The target was the DLP12 prophage DNA-binding transcriptional regulator from Escherichia coli.

Target sequence: MLIVYFYQIVNQSLISRCYNLMLSEPGTKWTANKVARYLYISVSTLHRRLASEGVSFQSILDDVRLNNALSAIQTTVKPISEIARENGYKCPSRFTERFHNRFKITPRELRKASRE

Starting minibinder sequence: MTFKEYSEYVQAYKNGDGDPKEVLKTMLEVFKEKKAEYEKMIAEGGNDKKVKAKYIQSASNVHVNLMQFGYEPEQVEEVLQ

All structures and effects described here were predicted computationally and remain unverified by experiment.

The predicted consequence of Val64His/Phe69Val was weaker binding than that of the starting design, which remained the parent. Binder Val64, in helix 3, had rested against target Leu23 and Asn67, whereas the larger, more polar histidine kept only Leu23. At binder position 69, valine gave up the ring's contact with target Leu2 and merely grazed target Gln8, Gln12 and Asn20. Either loss could have contributed.

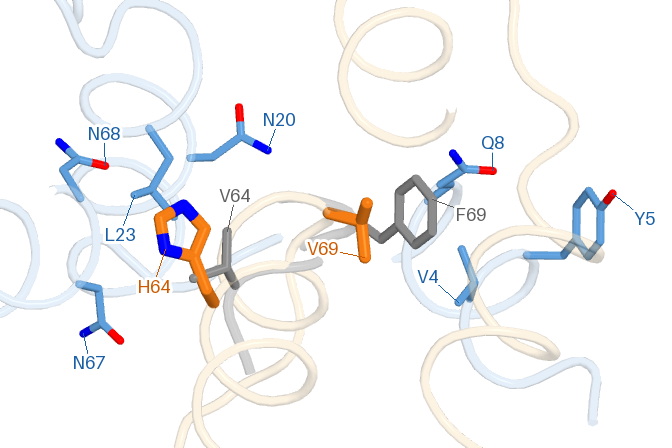
Val64His/Phe69Val, with old side chains in gray, new ones in orange, and target residues including Gln8, Asn20, Leu23 and Asn67 in blue. Throughout, dashed lines are the polar contacts of just the one model drawn; only those that persist from model to model count as bonds in the text.

Phe69Lys/Glu72Thr likely made the design a far looser binder than the parent. Binder Phe69 had touched target Leu2, and Glu72, in the loop after helix 3, had hydrogen-bonded to target Ser13. The variant could not be placed reliably on the target, so its contacts were unknown, and neither mutation could be singled out.

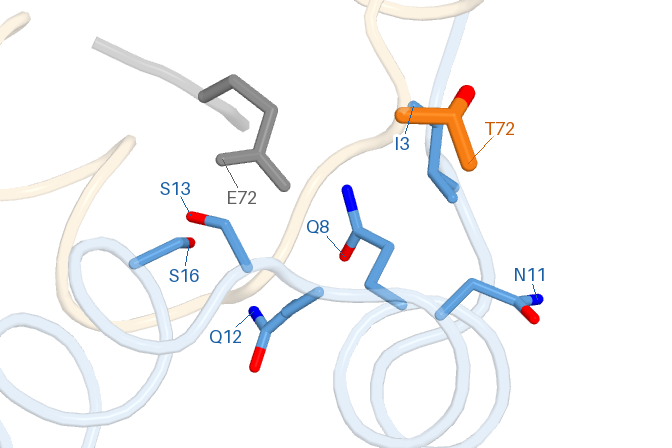
Glu72Thr, with the variant laid onto the parent's pose near target Asn11, Gln12, Ser13 and Ser16.

With Lys54Gln, the binder was predicted to hold the target much less tightly. Lys54, in binder helix 3, had formed a salt bridge with Glu116 at the target's C-terminus. No dependable pose emerged for the variant, but glutamine is uncharged, which suggested that this charge pair helped anchor the helix.

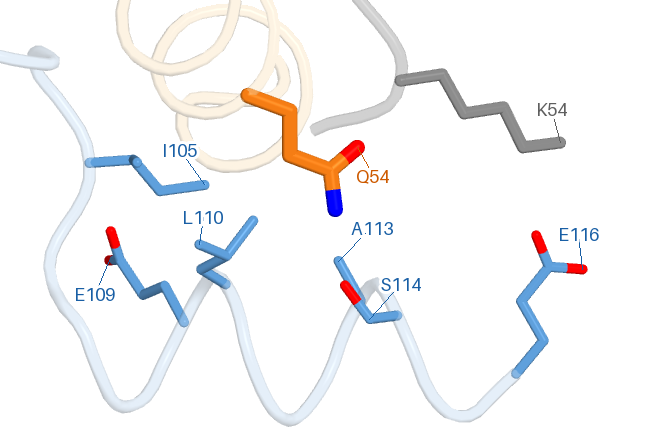
Lys54Gln, with the variant superimposed on the parent's pose beside target Ala113, Ser114 and Glu116.

Following Lys49Leu, the target was expected to be bound far better, and this variant became the parent. Binder Lys49 had only brushed target Ile105, Glu109 and Ala113, while leucine settled against Glu109. A compact nonpolar side chain may have suited the aliphatic part of that glutamate and its hydrophobic neighbours. Elsewhere, binder His63 gained a hydrogen bond to target Asp63, although binder Gln11 and Ser60 lost their contacts with target Thr75 and Leu70, respectively.

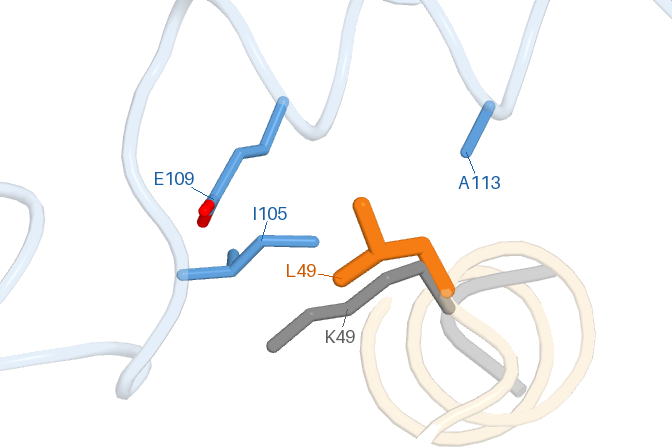
Lys49Leu beside target Ile105, Glu109 and Ala113.

The modelled consequence of Gly70Asn was weakened binding relative to the new parent. Gly70, in the binder's loop, had made only faint contact with target Gln12, Ser16 and Asn20. Asparagine reached target Ser13, but the binder shifted and its Lys52 no longer lay against target Lys104. The loop may have needed glycine's small size or backbone freedom.

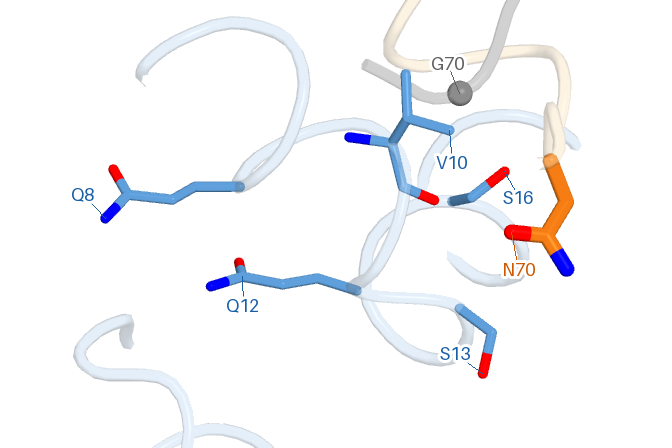
Gly70Asn near target Gln12, Ser13 and Ser16.

Ala53Gly likely produced a much looser binder than the parent. Binder Ala53 had sat at the edge of contact with target Ile105, Leu110 and Ala113, and the variant had no trustworthy placement. Such light contacts did not explain so large an effect. Glycine might have destabilized helix 3 or left a gap beside these nonpolar residues.

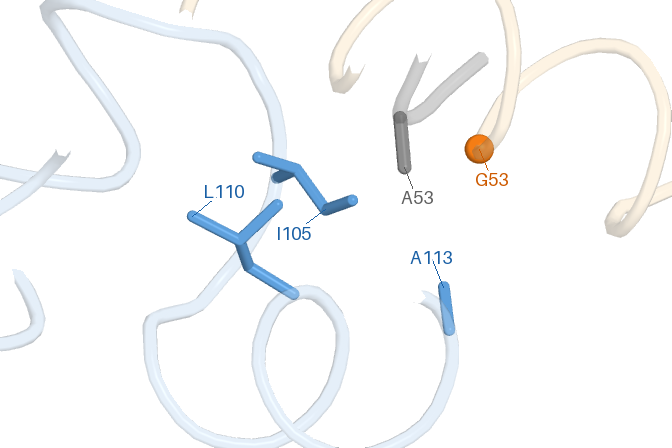
Ala53Gly, with the variant laid onto the parent's pose next to target Ile105, Leu110 and Ala113.

With Glu72Thr alone, the binder appeared in the model to bind more tightly, and the mutation joined Lys49Leu in the parent. The glutamate's hydrogen bonds to target Ser13 gave way to a contact between threonine and target Glu53, an approach perhaps eased by removing a negative charge. Binder Gln68 also gained a backbone hydrogen bond to target Ser16 and contacts with target Tyr19 and Asn20, while binder Lys52 lost its packing against target Lys104. The earlier result for Phe69Lys/Glu72Thr might therefore have reflected the lysine or the different parent.

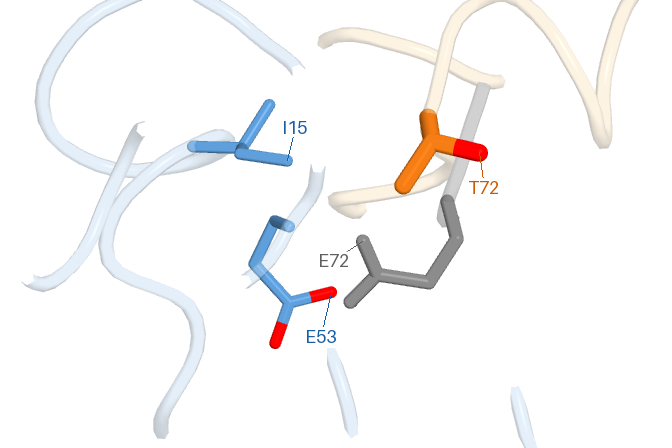
Glu72Thr, with the old binder laid onto the new pose near target Ile15 and Glu53.

Following Gly70Ile, the target was predicted to be bound far worse than by the parent. Binder Gly70 had skimmed target Ser13, Ile15 and Ser16, and no reliable complex was obtained with isoleucine. Together with Gly70Asn, this suggested that the turn accommodated side chains poorly, whether polar or hydrophobic.

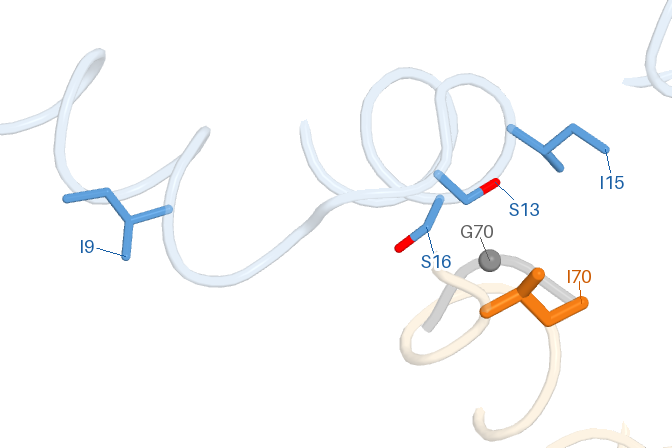
Gly70Ile near target Ile9, Ser13, Ile15 and Ser16.

The computed consequence of Pro20Trp/Gln68Tyr was greatly weakened binding. Binder Gln68 had nestled against target Tyr19, Asn20 and Leu23, with hydrogen bonds to Ser16 and Asn20. Of these partners, tyrosine kept only Asn20, and as the pose moved, binder Pro73 traded target Val55 for Ile15. Binder position 20 had no consistent target contact before or after. Losing the glutamine's network was a plausible cause, though an effect of tryptophan on binder helix 2 could not be excluded.

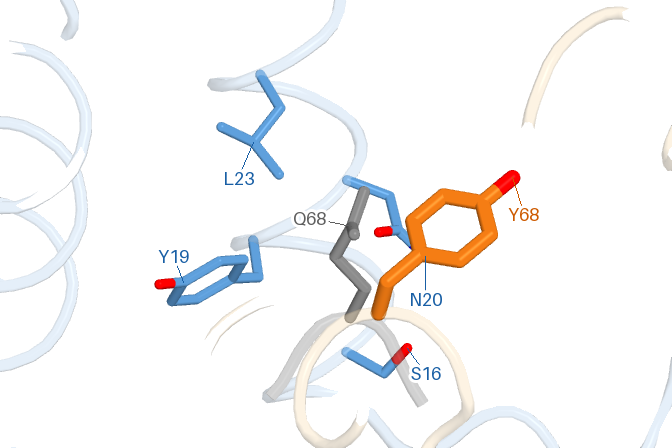
Gln68Tyr among target Ser16, Tyr19, Asn20 and Leu23.

Phe69Gln likely left the binder neither tighter nor looser, and the parent was retained. Binder Phe69 had leaned on target Ile9, whereas glutamine scarcely reached target Ser16. The hydrogen bond from binder Gln57 to target Gln74 also disappeared. Neither that bond nor the aromatic ring seemed essential.

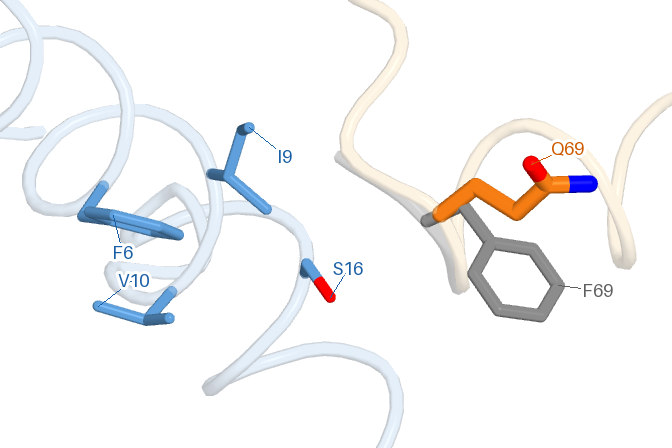
Phe69Gln near target Phe6, Ile9, Val10 and Ser16.

With Phe69Tyr/Pro73Ile, the binder was modelled as binding much less tightly. Tyrosine lost the contact with target Ile9, and isoleucine lost the one that Pro73, at the start of binder helix 4, had made with target Val55. The binder also moved, separating its Gln68 from target Tyr19. Since losing Ile9 had been tolerated in Phe69Gln, the proline replacement was a reasonable suspect, but it was not tested alone.

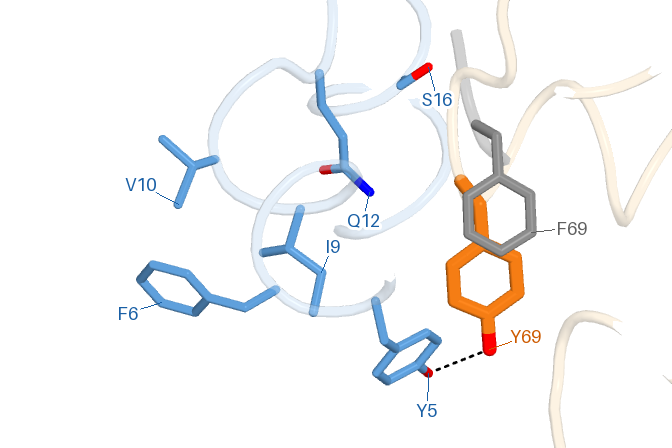
Phe69Tyr near target Phe6, Ile9, Gln12 and Ser16.

Following Gln57Ile/Phe69Arg, the target was expected to be bound better, and both mutations were carried into the parent. Binder Gln57 had touched and hydrogen-bonded to target Gln74. Isoleucine gave up the bond but kept the contact and added target Leu110. Nearby, binder Ser60 replaced Ile56 against target Leu70. Binder Arg69 lost target Ile9 and only grazed Ser16. Added hydrophobic packing at position 57 seemed the simplest explanation, although the two mutations were not separated.

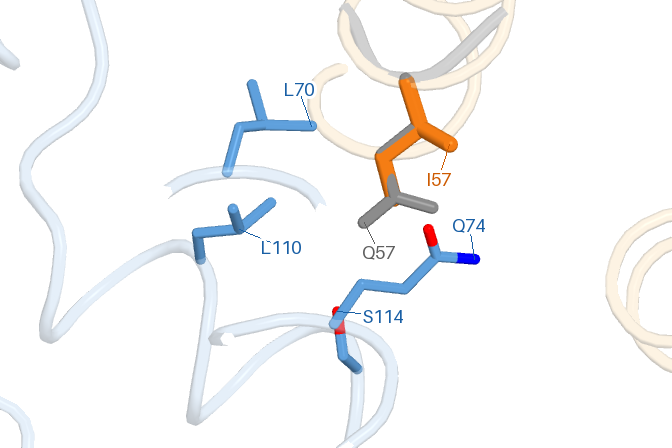
Gln57Ile among target Leu70, Gln74, Leu110 and Ser114.

The predicted consequence of Ile57Val was preserved binding, and the parent kept isoleucine. The shorter valine still met target Gln74 but no longer reached Leu110, and binder Ser60 lost target Leu70. Either branched nonpolar residue thus seemed adequate, which argued against the Leu110 contact alone explaining the preceding gain.

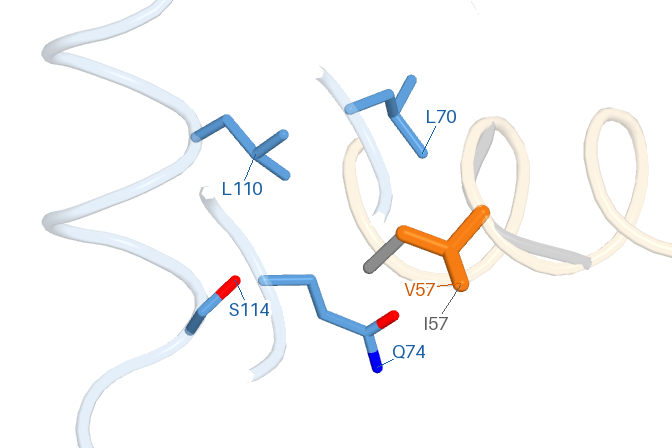
Ile57Val among target Leu70, Gln74, Leu110 and Ser114.

Ile56Leu/Val64Asn likely made the design a far looser binder than the parent. Binder Ile56 had lain across target Phe103 and Ile105, but leucine kept only Ile105. Binder Asn64 lost the valine's contact with target Asn67 and hardly reached Tyr19, while binder Ser60 parted from target Leu70. Altered branching at position 56, added polarity at position 64, or both may have spoiled the fit of helix 3.

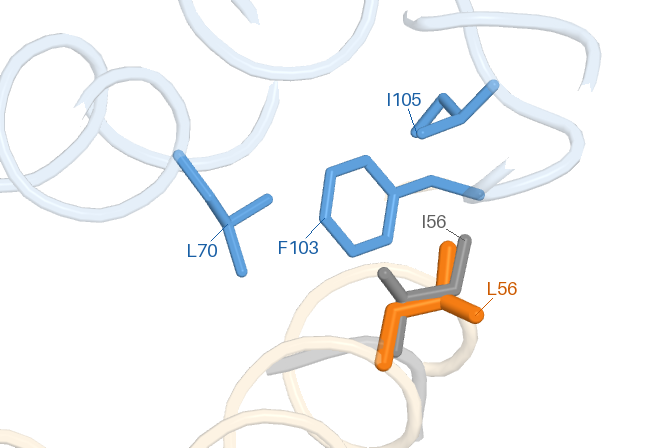
Ile56Leu beside target Leu70, Phe103 and Ile105.

With His63Phe, the binder was predicted to bind less tightly. The histidine had touched and hydrogen-bonded to target Asp63, whereas phenylalanine lay against target Tyr19 and Asn67 in a shifted pose. Binder Gly70 and Tyr71 gained backbone hydrogen bonds to target Ser16, and binder Pro73 met target Ile15. However, binder Gln68 lost hydrogen bonds to target Ser16 and Asn20 and its contact with Tyr19. The new interactions apparently did not repay those lost.

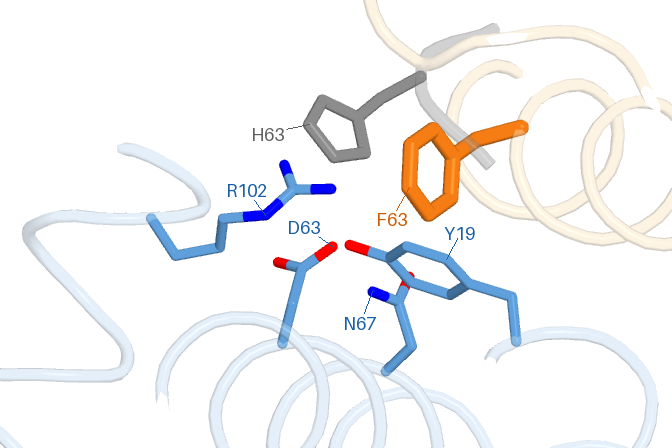
His63Phe among target Tyr19, Asp63, Asn67 and Arg102.

Following Val64Trp/Gly70Asn, the target was expected to be bound far worse than by the parent. Binder Val64 had rested on target Asn67, and binder Gly70 had lightly touched target Ser13 and Ser16. The variant's placement was too uncertain to read contacts from. Gly70Asn had already been unfavorable in an earlier parent, and the bulky tryptophan may have added crowding.

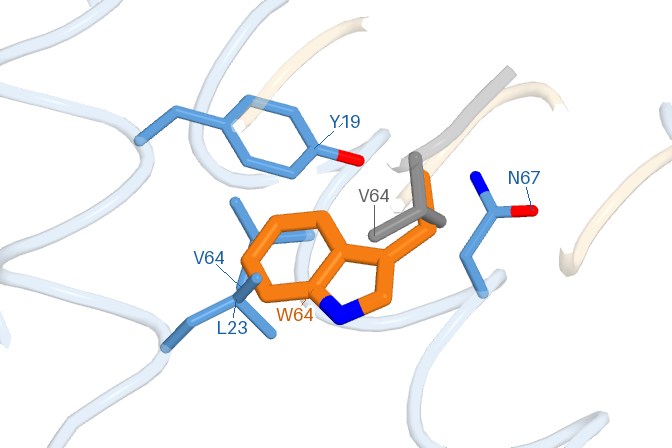
Binder Val64Trp, with the variant laid onto the parent's pose near the target's Tyr19, Leu23, Val64 and Asn67.

The computed consequence of Lys50His was essentially unchanged binding, and the mutation was not carried forward. Both side chains rested against target Ala113 and Glu116. Histidine is mostly neutral at physiological pH, so binder position 50 seemed less dependent on a positive charge than position 54.

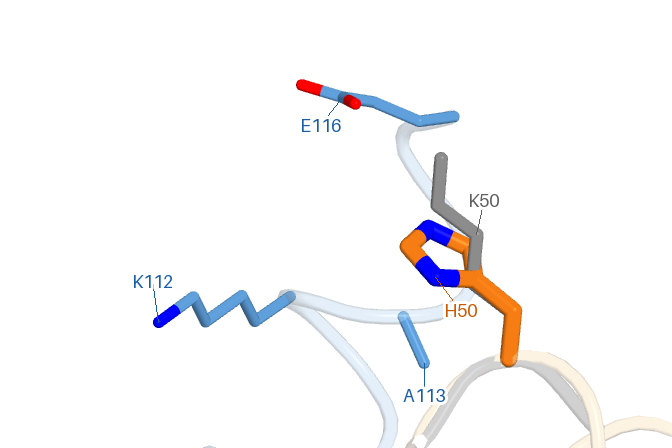
Lys50His beside target Lys112, Ala113 and Glu116.

Ala53Ser likely made the binder neither tighter nor looser, leaving the parent in place. Like alanine, serine made only glancing contact with target Ile105, Leu110 and Ala113, though binder Ser60 lost target Leu70. Set against Ala53Gly, this suggested that having a small side chain mattered more here than its polarity.

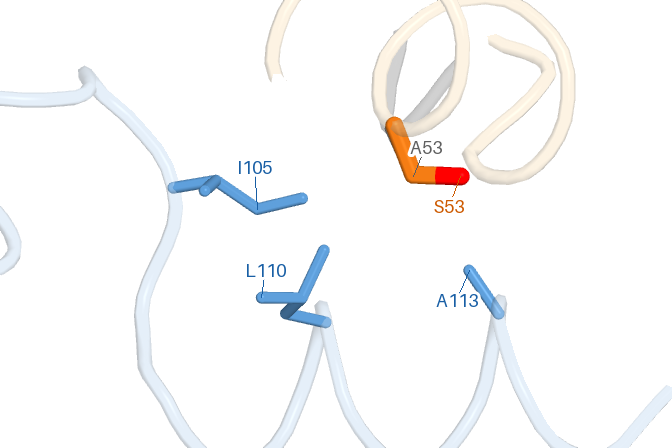
Ala53Ser beside target Ile105, Leu110 and Ala113.

The best design overall was Lys49Leu/Gln57Ile/Phe69Arg/Glu72Thr, which had a confidently modelled interface and was predicted to bind far better than the starting design.

Final sequence: MTFKEYSEYVQAYKNGDGDPKEVLKTMLEVFKEKKAEYEKMIAEGGNDLKVKAKYIISASNVHVNLMQRGYTPEQVEEVLQ

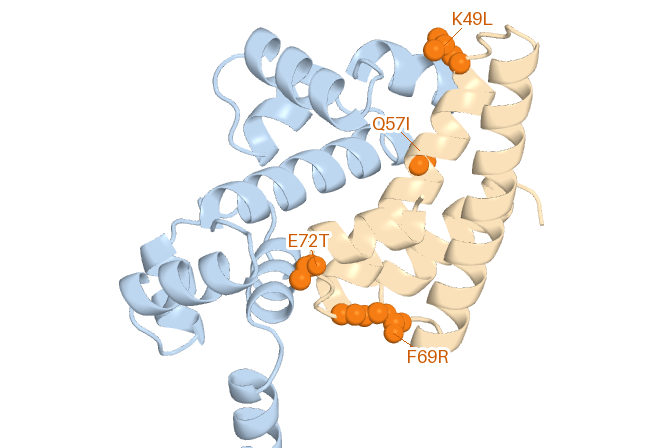
The whole final complex, with the target in pale blue, the binder in pale orange and the Lys49Leu/Gln57Ile/Phe69Arg/Glu72Thr side chains as orange spheres.

The predictions favored an interface carried by binder helix 3 and the loop after it. Toward the target's C-terminus, they favored leucine at binder position 49 against target Glu109, a small residue such as alanine or serine at 53, and lysine at 54, although its initial salt bridge was not among the final contacts. Branched nonpolar side chains suited the middle of the helix, with binder Ile56 against target Phe103 and Ile105, isoleucine or valine at 57 against target Gln74, and binder Val64 against target Asn67. Positions 56 and 64 were tested only in double mutants.

Polar side chains were favored at binder His63, bonded to target Asp63, and binder Gln68, which engaged target Ser16, Tyr19, Asn20 and Leu23. Beyond the helix, the preferred binder residues were Gly70, Thr72 and Pro73, the latter two ending up against target Ile15 and Val55. The evidence for Gln68 and Pro73 likewise came from paired mutations. Binder Ser7, Lys14, Lys52 and Ser60 supplied further hydrogen bonds, and binder Met67 met target Tyr19, but none was varied.

Binder position 50 tolerated histidine, and position 69 did not appear to need a ring. The predictions argued against glycine at 53, a neutral glutamine at 54, a nonpolar ring at 63 and added bulk at 70, and more tentatively against polar or large side chains at 64.